# Substitutions in a nanobody modelled against staphylococcal TRAP

Target, the Staphylococcus signal transduction protein TRAP: MLLSHKDLLYQIEEDGTAVTIYKNNDAKTYTAIEATGELAPHHFCVLNYIKVDMNHSETFEERILSRTAALNDVHGFISLRILRPLDPQNHYVVISLWDDRKSFEVWQDSKQPLNYHNQCHGVMDNDIVNSDLSYNIKFDTK

Starting nanobody (VHH): QVQLVESGGGLVQAGGSLRLSCAASGSISSFNRLGWYRQAPGKQRELVAAIYSDGITRYADSVKGRFTLSRDNAKNTVYLQMNSLKPEDTAVYYCNVSRRNSYWGQGTQVTVSS

Modelled complex:
């Protein structure tokens, strides 16, 4: 499936559990360790590139996969992919698809007082995730 | 569209073993993640063991060396062999299959007495 962002900068292709993301003609291959819902056009997409310490990849996966069930009941949430990089030096990528930007922002703001945030921020970021090398990209799918 | 039924839970003394089974109503040969979660009272559900499509098997640090996940695709069944059980392993254990949707069993109680 194609998800385009300004000048076709990002293309996402799924082949079973293998996922390839094209960025500026650079292709990186991933294994989807979580897949919920369909990736479809006319929605709001967030790509979270998460730099995970290779020595803590199992802990990262345990923590993120333990929290994905909470998204099933979130208003405006459509689909999820959690992508393990084939090359362990590359970022993990979390793809989330939302009805619109507002739905994502409501969810993002509403979870800050929950223990759910403690697993994604603060001490956990220093122990297993390098936040300085992590980033996200947001776009409308067409 | 996939129904999962867990069995094999129960009461066991510390140091004992249990084998959990999860029978699926459909094929389990082409899923993203296939494994087990657990949830103790007052705690969040946590991933215990999983097999992924790339052939990698992962375990929570707390169970490594004691638990073994396996599957039988012909029987559409996933197993969790739990050895050297500890009281902190006490939880409801859920079978989980991820492919376009997340499918969960109803859970089976494991209680480890000291």
């Amino acid at each position: 499936m194609l998800l385009s962002h300004k000048d076709l900068l990002y293309q996402i292709e799924e082949d079973g559990t293998a996922v390839t993301i094209y960025k500026n003609n650079d292709a990186k291959t991933y294994t989807a360790i979580e897949a919920t819902g369909e990736l479809a056009p006319h929605h709001f997409c967030v790509l979270n590139y998460i730099k995970v310490d290779m020595n803590h990849s199992e802990t990262f996966e345990e923590r993120i996969l333990s929290r994905t069930a909470a998204l099933n009941d979130v208003h405006g949430f459509i689909s999820l992919r959690i992508l393990r990089p084939l090359d362990p030096q590359n970022h993990y990528v979390v793809i989330s698809l939302w009805d619109d930007r507002k739905s994502f922002e409501v969810w993002q703001d509403s979870k800050q007082p929950l223990n759910y945030h403690n697993q994604c921020h603060g001490v956990m970021d220093n122990d297993i995730v390098n936040s300085d090398l992590s980033y996200n990209i947001k776009f409308d799918t067409k | 569209q996939v129904q999962l039924v867990e069995s094999g839970g129960g009461l066991v003394q510390a140091g004992g073993s249990l084998r959990l089974s999860c029978a699926a109503s459909g094929s389990i040969s082409s899923f993203n993640r296939l494994g087990w979660y657990r949830q103790a009272p007052g705690k969040q559900r946590e991933l215990v063991a999983a097999i992924y499509s790339d052939g990698i098997t992962r375990y929570a640090d707390s169970v490594k060396g004691r638990f073994t996940l396996s599957r039988d695709n012909a029987k559409n069944t996933v197993y969790l062999q739990m050895n050297s059980l500890k009281p902190e392993d006490t939880a409801v254990y859920y079978c989980n299959v991820s492919r376009r949707n997340s499918y969960w069993g109803q859970g089976t109680q494991v209680t480890v007495s000291s």

The site on TRAP comprises a strand running from Thr31 to Thr36, neighbouring strand residues Arg81 and Arg84, loop residues Thr17 and Gly37, and a helical stretch bearing Glu58, Glu61, Glu62 and Leu65. The binder meets it with its CDR loops and part of its framework. Numbering is sequential along each chain and follows no antibody scheme.

All structures and binding outcomes here are computed, and none has been measured. Each step modifies the working design, the best so far, and is compared with it.

## Y52W

Y52W is predicted to weaken binding. In CDR2, Tyr52 rests against target Ile33, Leu65 and Arg84, whereas the tryptophan variant has no reliable placement. The larger ring may not fit this space, and tyrosine stays.

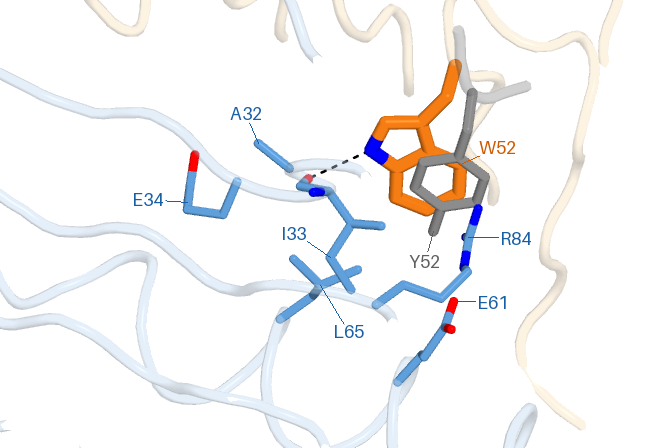
Y52W near target Ile33, Leu65 and Arg84, with the old side chain gray, the new one orange and target residues blue. Here and below, any dashes link polar atoms that lie close in one sampled model; a bond that most other predictions lack is treated as absent in the text.

## S102Y

With S102Y, the modelled interaction gets much weaker. Ser102 in CDR3 only grazes target Thr36, and the variant cannot be positioned with confidence. So slight a contact does not explain the loss, though tyrosine might crowd the interface or disturb the loop. Serine is retained.

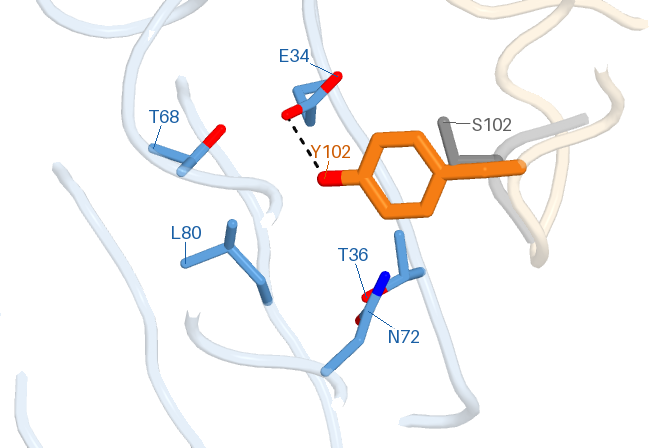
S102Y with target Glu34, Thr36 and Thr68.

## R33H

R33H is predicted to weaken binding greatly. Arg33 in CDR1 forms a salt bridge with target Glu34, hydrogen-bonds to the Ile33 backbone and lies against Leu65. Histidine, shorter and mostly uncharged, probably cannot do the same, and no dependable complex emerges. The substitution is dropped.

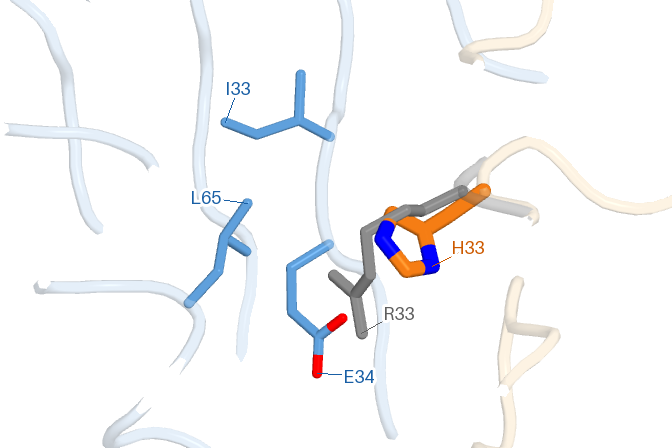
R33H laid onto the earlier design's pose, beside target Ile33, Glu34 and Leu65.

## R33T

R33T also makes the modelled interaction far weaker. The binding geometry is again uncertain. Threonine has neither the reach nor the charge to pair with target Glu34, which suggests that this position needs a long, positive side chain. Arg33 remains.

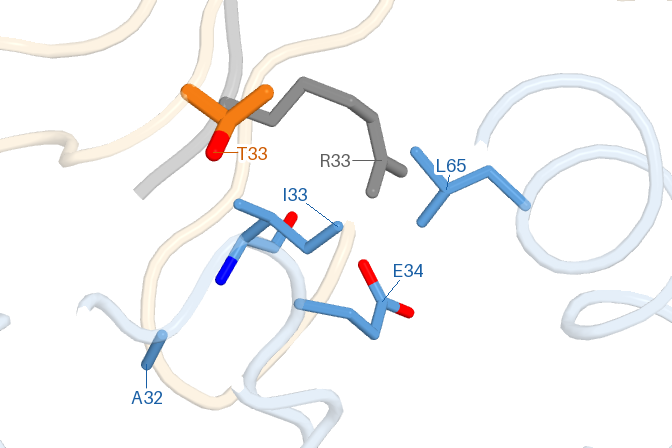
R33T overlaid on the earlier design's pose, near target Ile33, Glu34 and Leu65.

## R100M

R100M is predicted to strengthen binding. Arg100 in CDR3 forms a salt bridge with target Glu14 but also sits near the positive Arg81. Methionine gives up the bridge and keeps the backbone hydrogen bonds to target Ala35 and Gly37. Relief from repulsion plausibly outweighs the lost attraction. Met100 enters the working design.

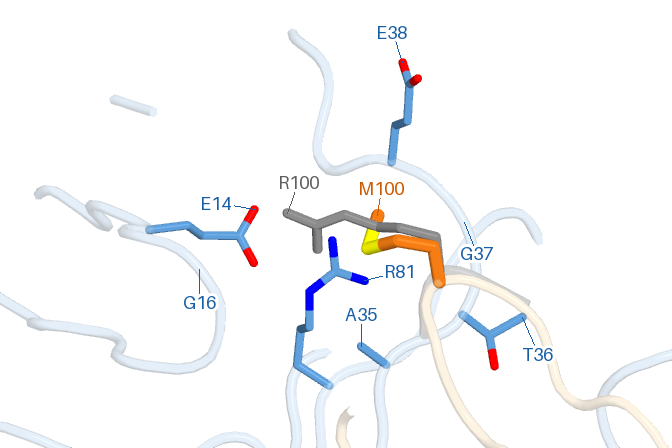
R100M among target Glu14, Ala35, Gly37 and Arg81.

## S98N

The modelled interaction gets much stronger with S98N. In the working design, Ser98 of CDR3 hydrogen-bonds to target Glu34. Asparagine keeps that bond, packs against Glu34 and reaches the Ala35 backbone, as serine did in the starting model. Binder Asp61 also gains a backbone hydrogen bond to target Glu62. The longer amide appears better suited to engaging both the acidic side chain and the strand, and Asn98 is carried forward.

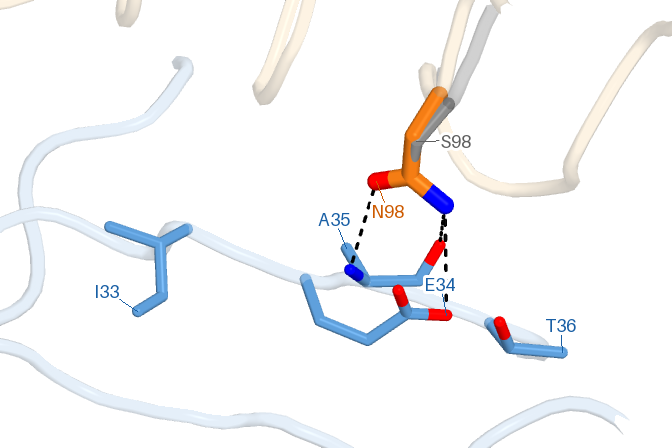
S98N beside target Glu34 and Ala35.

## R58S

R58S brings a large predicted weakening of binding. Arg58 in CDR2 lies along target Glu58 and Glu61, forming a salt bridge with the latter and a hydrogen bond with Ser57, although it is close to the like-charged Arg84. The serine variant has no trustworthy placement, perhaps because its side chain is too short to engage the helix. Arginine is kept.

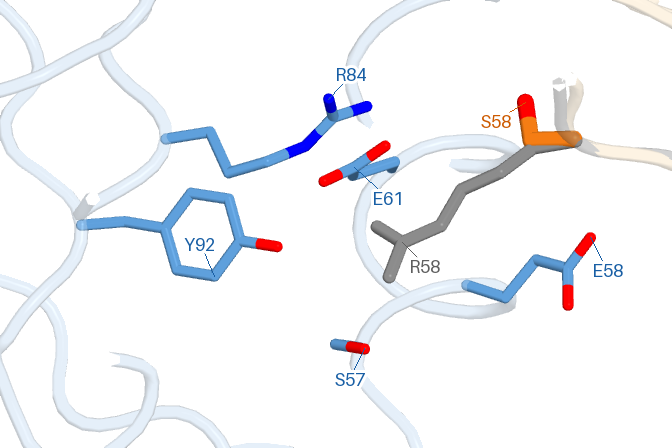
R58S laid onto the earlier design's pose, with target Ser57, Glu58, Glu61 and Arg84.

## Y52F/T57E

Together, Y52F and T57E make the modelled interaction stronger. Phe52 packs against target Ile33, Leu65 and Arg84 just as tyrosine does. Nearby in CDR2, Thr57 has no lasting target contact, and Glu57 only brushes target Glu58. Removing a hydroxyl may suit the largely nonpolar patch, but the contacts change little and neither substitution is tested alone. Both join the working design.

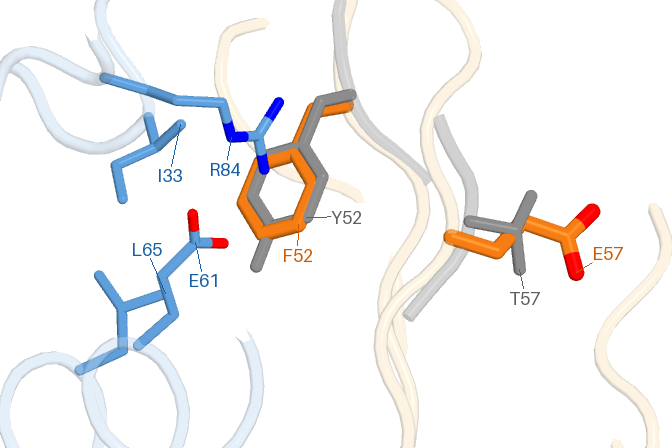
Y52F/T57E, shown with target Ile33, Glu61, Leu65 and Arg84.

## Y59R

Y59R leaves predicted binding about the same. This CDR2 position hydrogen-bonds to target Glu58 through its backbone, which either residue can supply. Elsewhere, binder Leu47 gains packing on target Glu62, while binder Met100 loses the contact it now has with target Arg81. Tyr59 stays.

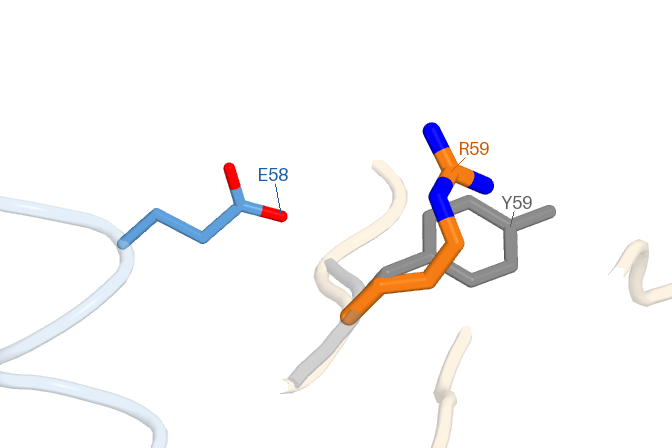
Y59R next to target Glu58.

## E57R

The modelled interaction is essentially unchanged by E57R. Both side chains make only a marginal contact with target Glu58, so charge seems to matter little here. This hints that Phe52 underlies the preceding paired gain, without establishing it. The working design keeps Glu57.

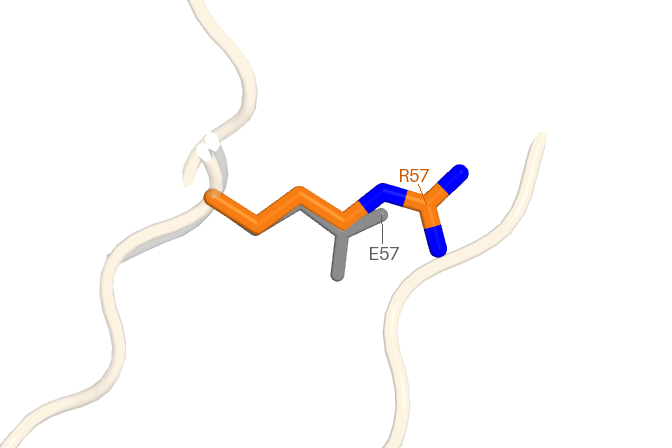
E57R, with no target residue close enough to be drawn.

## F31W/F52V

The pair F31W/F52V is predicted to weaken binding. Position 31 in CDR1 just reaches target Thr17 with either ring. Val52 still meets target Ile33 but no longer Leu65 or Arg84. Binder Asn32 and Leu47 gain packing on target Thr17 and Glu62, respectively, and Met100 leaves target Arg81. Reduced packing at position 52 is the likelier cause, though the effects are not separated. Neither substitution is adopted.

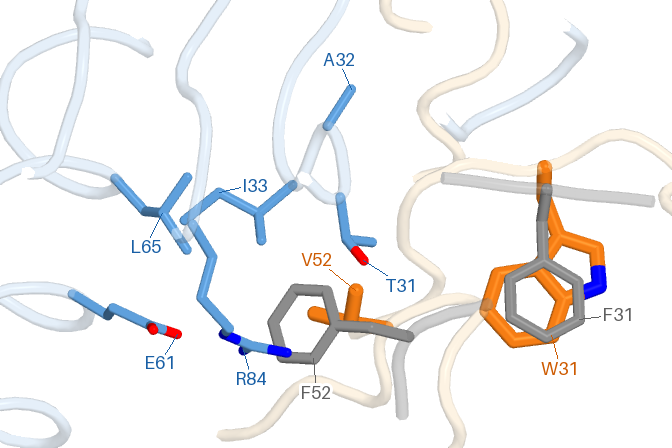
F31W/F52V, shown with target Ile33, Leu65 and Arg84.

## D54E/N98D

With D54E/N98D, the modelled interaction gets far weaker. Asp54 in CDR2 hydrogen-bonds to target Thr31 and forms a salt bridge with Arg84, while Asn98 engages target Glu34 and Ala35. The variant yields no credible complex. Glu54 may be too long, and Asp98 would put negative charge beside Glu34. Either could be responsible, and both are discarded.

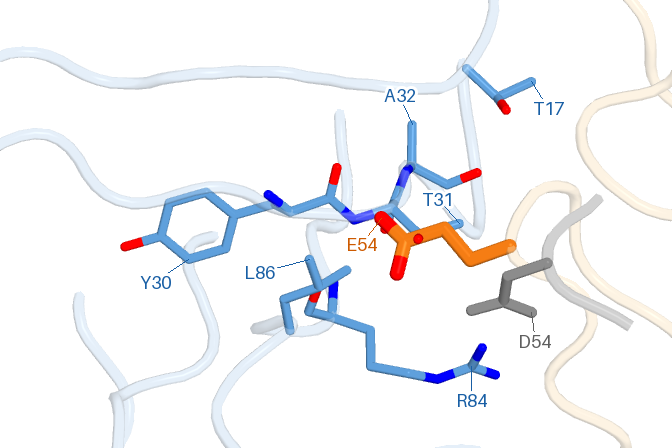
D54E overlaid on the earlier design's pose, near target Thr17, Thr31 and Arg84.

## F52L

F52L is predicted to weaken binding sharply. Leucine still touches target Ile33 and Leu65 but misses Arg84. Its neighbours suffer too: Ser53 loses its hydrogen bond to target Thr17, and Asp54 and Ile56 stop packing on target Thr31 and Arg84, respectively. New packing by binder Asn32 and Leu47 does not compensate. A flat ring may help seat CDR2, although the contacts do not fully explain why leucine fares worse than the valine-containing pair. Phe52 remains.

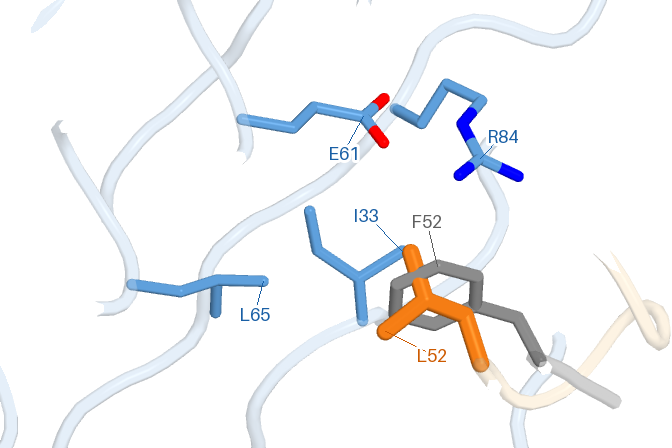
F52L beside target Ile33, Leu65 and Arg84.

## R58N/Y59D

R58N/Y59D has little effect on predicted binding. Asn58 replaces the salt bridge to target Glu61 with a hydrogen bond, packs on Glu58 and bonds to its backbone, and avoids the repulsion from Arg84. Asp59 makes no persistent contact, and binder Met100 parts from target Arg81. Considered alongside R58S, this suggests that position 58 needs enough reach to bond with the helix but can do without charge. The working design is unchanged.

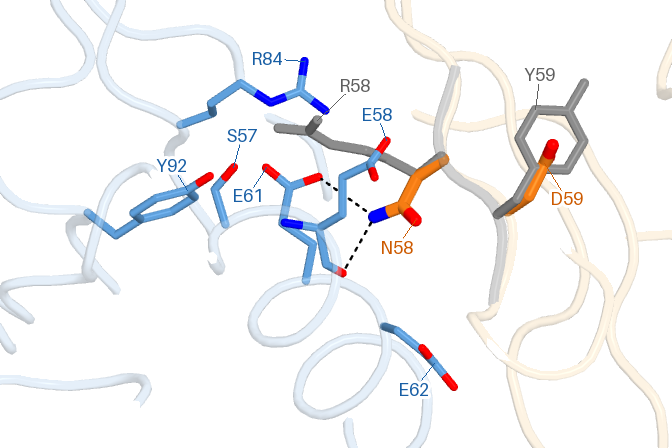
R58N/Y59D with target Glu58, Glu61 and Arg84.

## R33K

With R33K, the modelled interaction holds roughly steady. Lysine preserves the salt bridge to target Glu34 and the packing on Leu65, but lacks the hydrogen bond to the Ile33 backbone. Binder Asp61 loses a bond to target Thr59, and Met100 loses contact with target Ala35 and Arg81. Given the histidine and threonine results, length and positive charge appear to be what counts. Arg33 is retained.

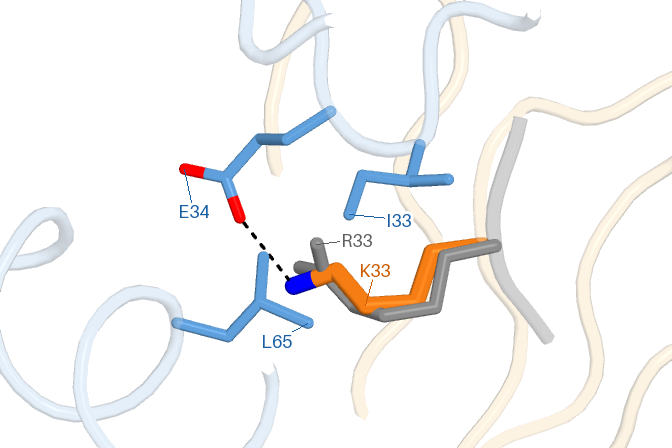
R33K beside target Ile33, Glu34 and Leu65.

## F31S

Predicted binding is little changed by F31S. Both residues only skim target Thr17, so the ring probably contributes little. Binder Asp61 and Met100 lose their contacts with target Thr59 and Arg81, respectively, at no evident cost. Phe31 stays.

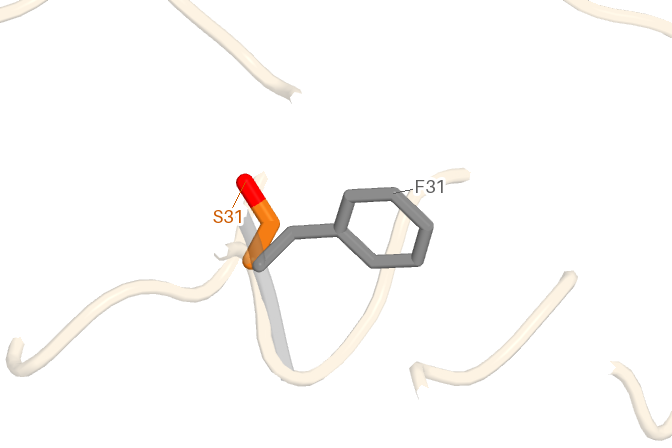
F31S, with no target residue near enough to appear.

## F52R/N98W

F52R/N98W makes the modelled interaction much weaker. Phe52 packs on target Ile33, Leu65 and Arg84, and Asn98 bonds to target Glu34 and Ala35, whereas the variant cannot be placed reliably. Arg52 would bring positive charge next to Arg84, and Trp98 could crowd the strand. Their separate effects are unknown, and neither is kept.

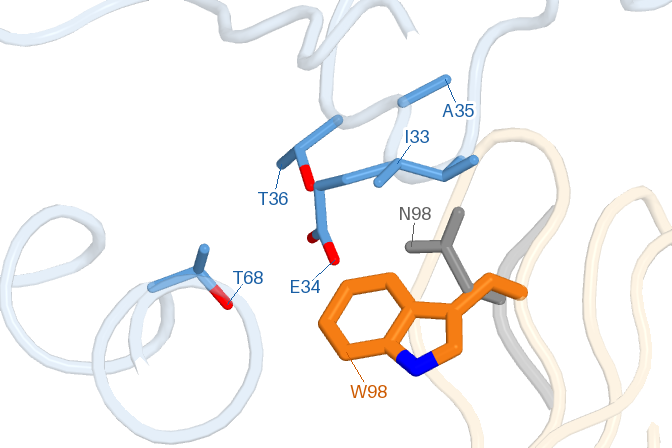
N98W laid onto the earlier design's pose, near target Glu34, Ala35 and Thr36.

## Final design

The best design carries Y52F/T57E/S98N/R100M. Its interface is modelled with confidence, and it is predicted to bind much more strongly than the starting nanobody.

Final sequence: QVQLVESGGGLVQAGGSLRLSCAASGSISSFNRLGWYRQAPGKQRELVAAIFSDGIERYADSVKGRFTLSRDNAKNTVYLQMNSLKPEDTAVYYCNVNRMNSYWGQGTQVTVSS

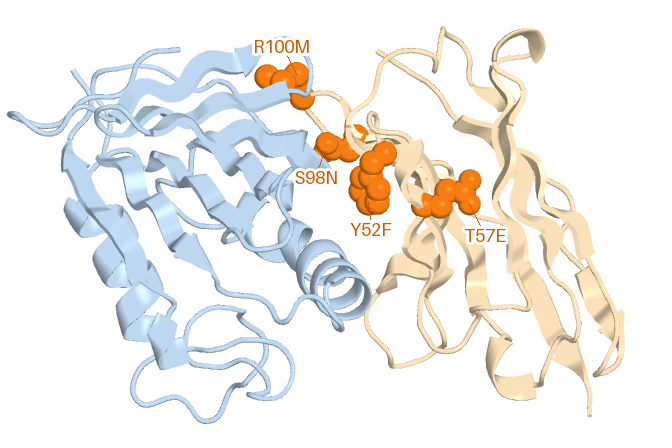
The whole final complex, with the target pale blue, the binder pale orange and side chains that differ from the start as orange spheres.

## What the predictions favor against TRAP

Around target Glu34 and Ala35, the predictions favor a long, positive side chain at binder position 33, either arginine or lysine, and asparagine at 98. Near target Arg81, methionine at 100 is preferred to arginine. The patch formed by target Ile33, Leu65 and Arg84 suits a single aromatic ring at 52, with phenylalanine in the best design, and the acidic helix accepts arginine at 58, or asparagine as tested with Asp59.

Binder Ser53 and Asp54 add polar contacts to target Thr17, Thr31 and Arg84, while framework Tyr37 and Leu47 cover target Leu65, though none of these is varied alone. Positions 31, 57 and 59 appear tolerant.

The models disfavor histidine or threonine at 33, tryptophan or leucine at 52, serine at 58 and tyrosine at 102. They also argue against valine or arginine at 52, glutamate at 54, and aspartate or tryptophan at 98, but that evidence comes only from paired substitutions.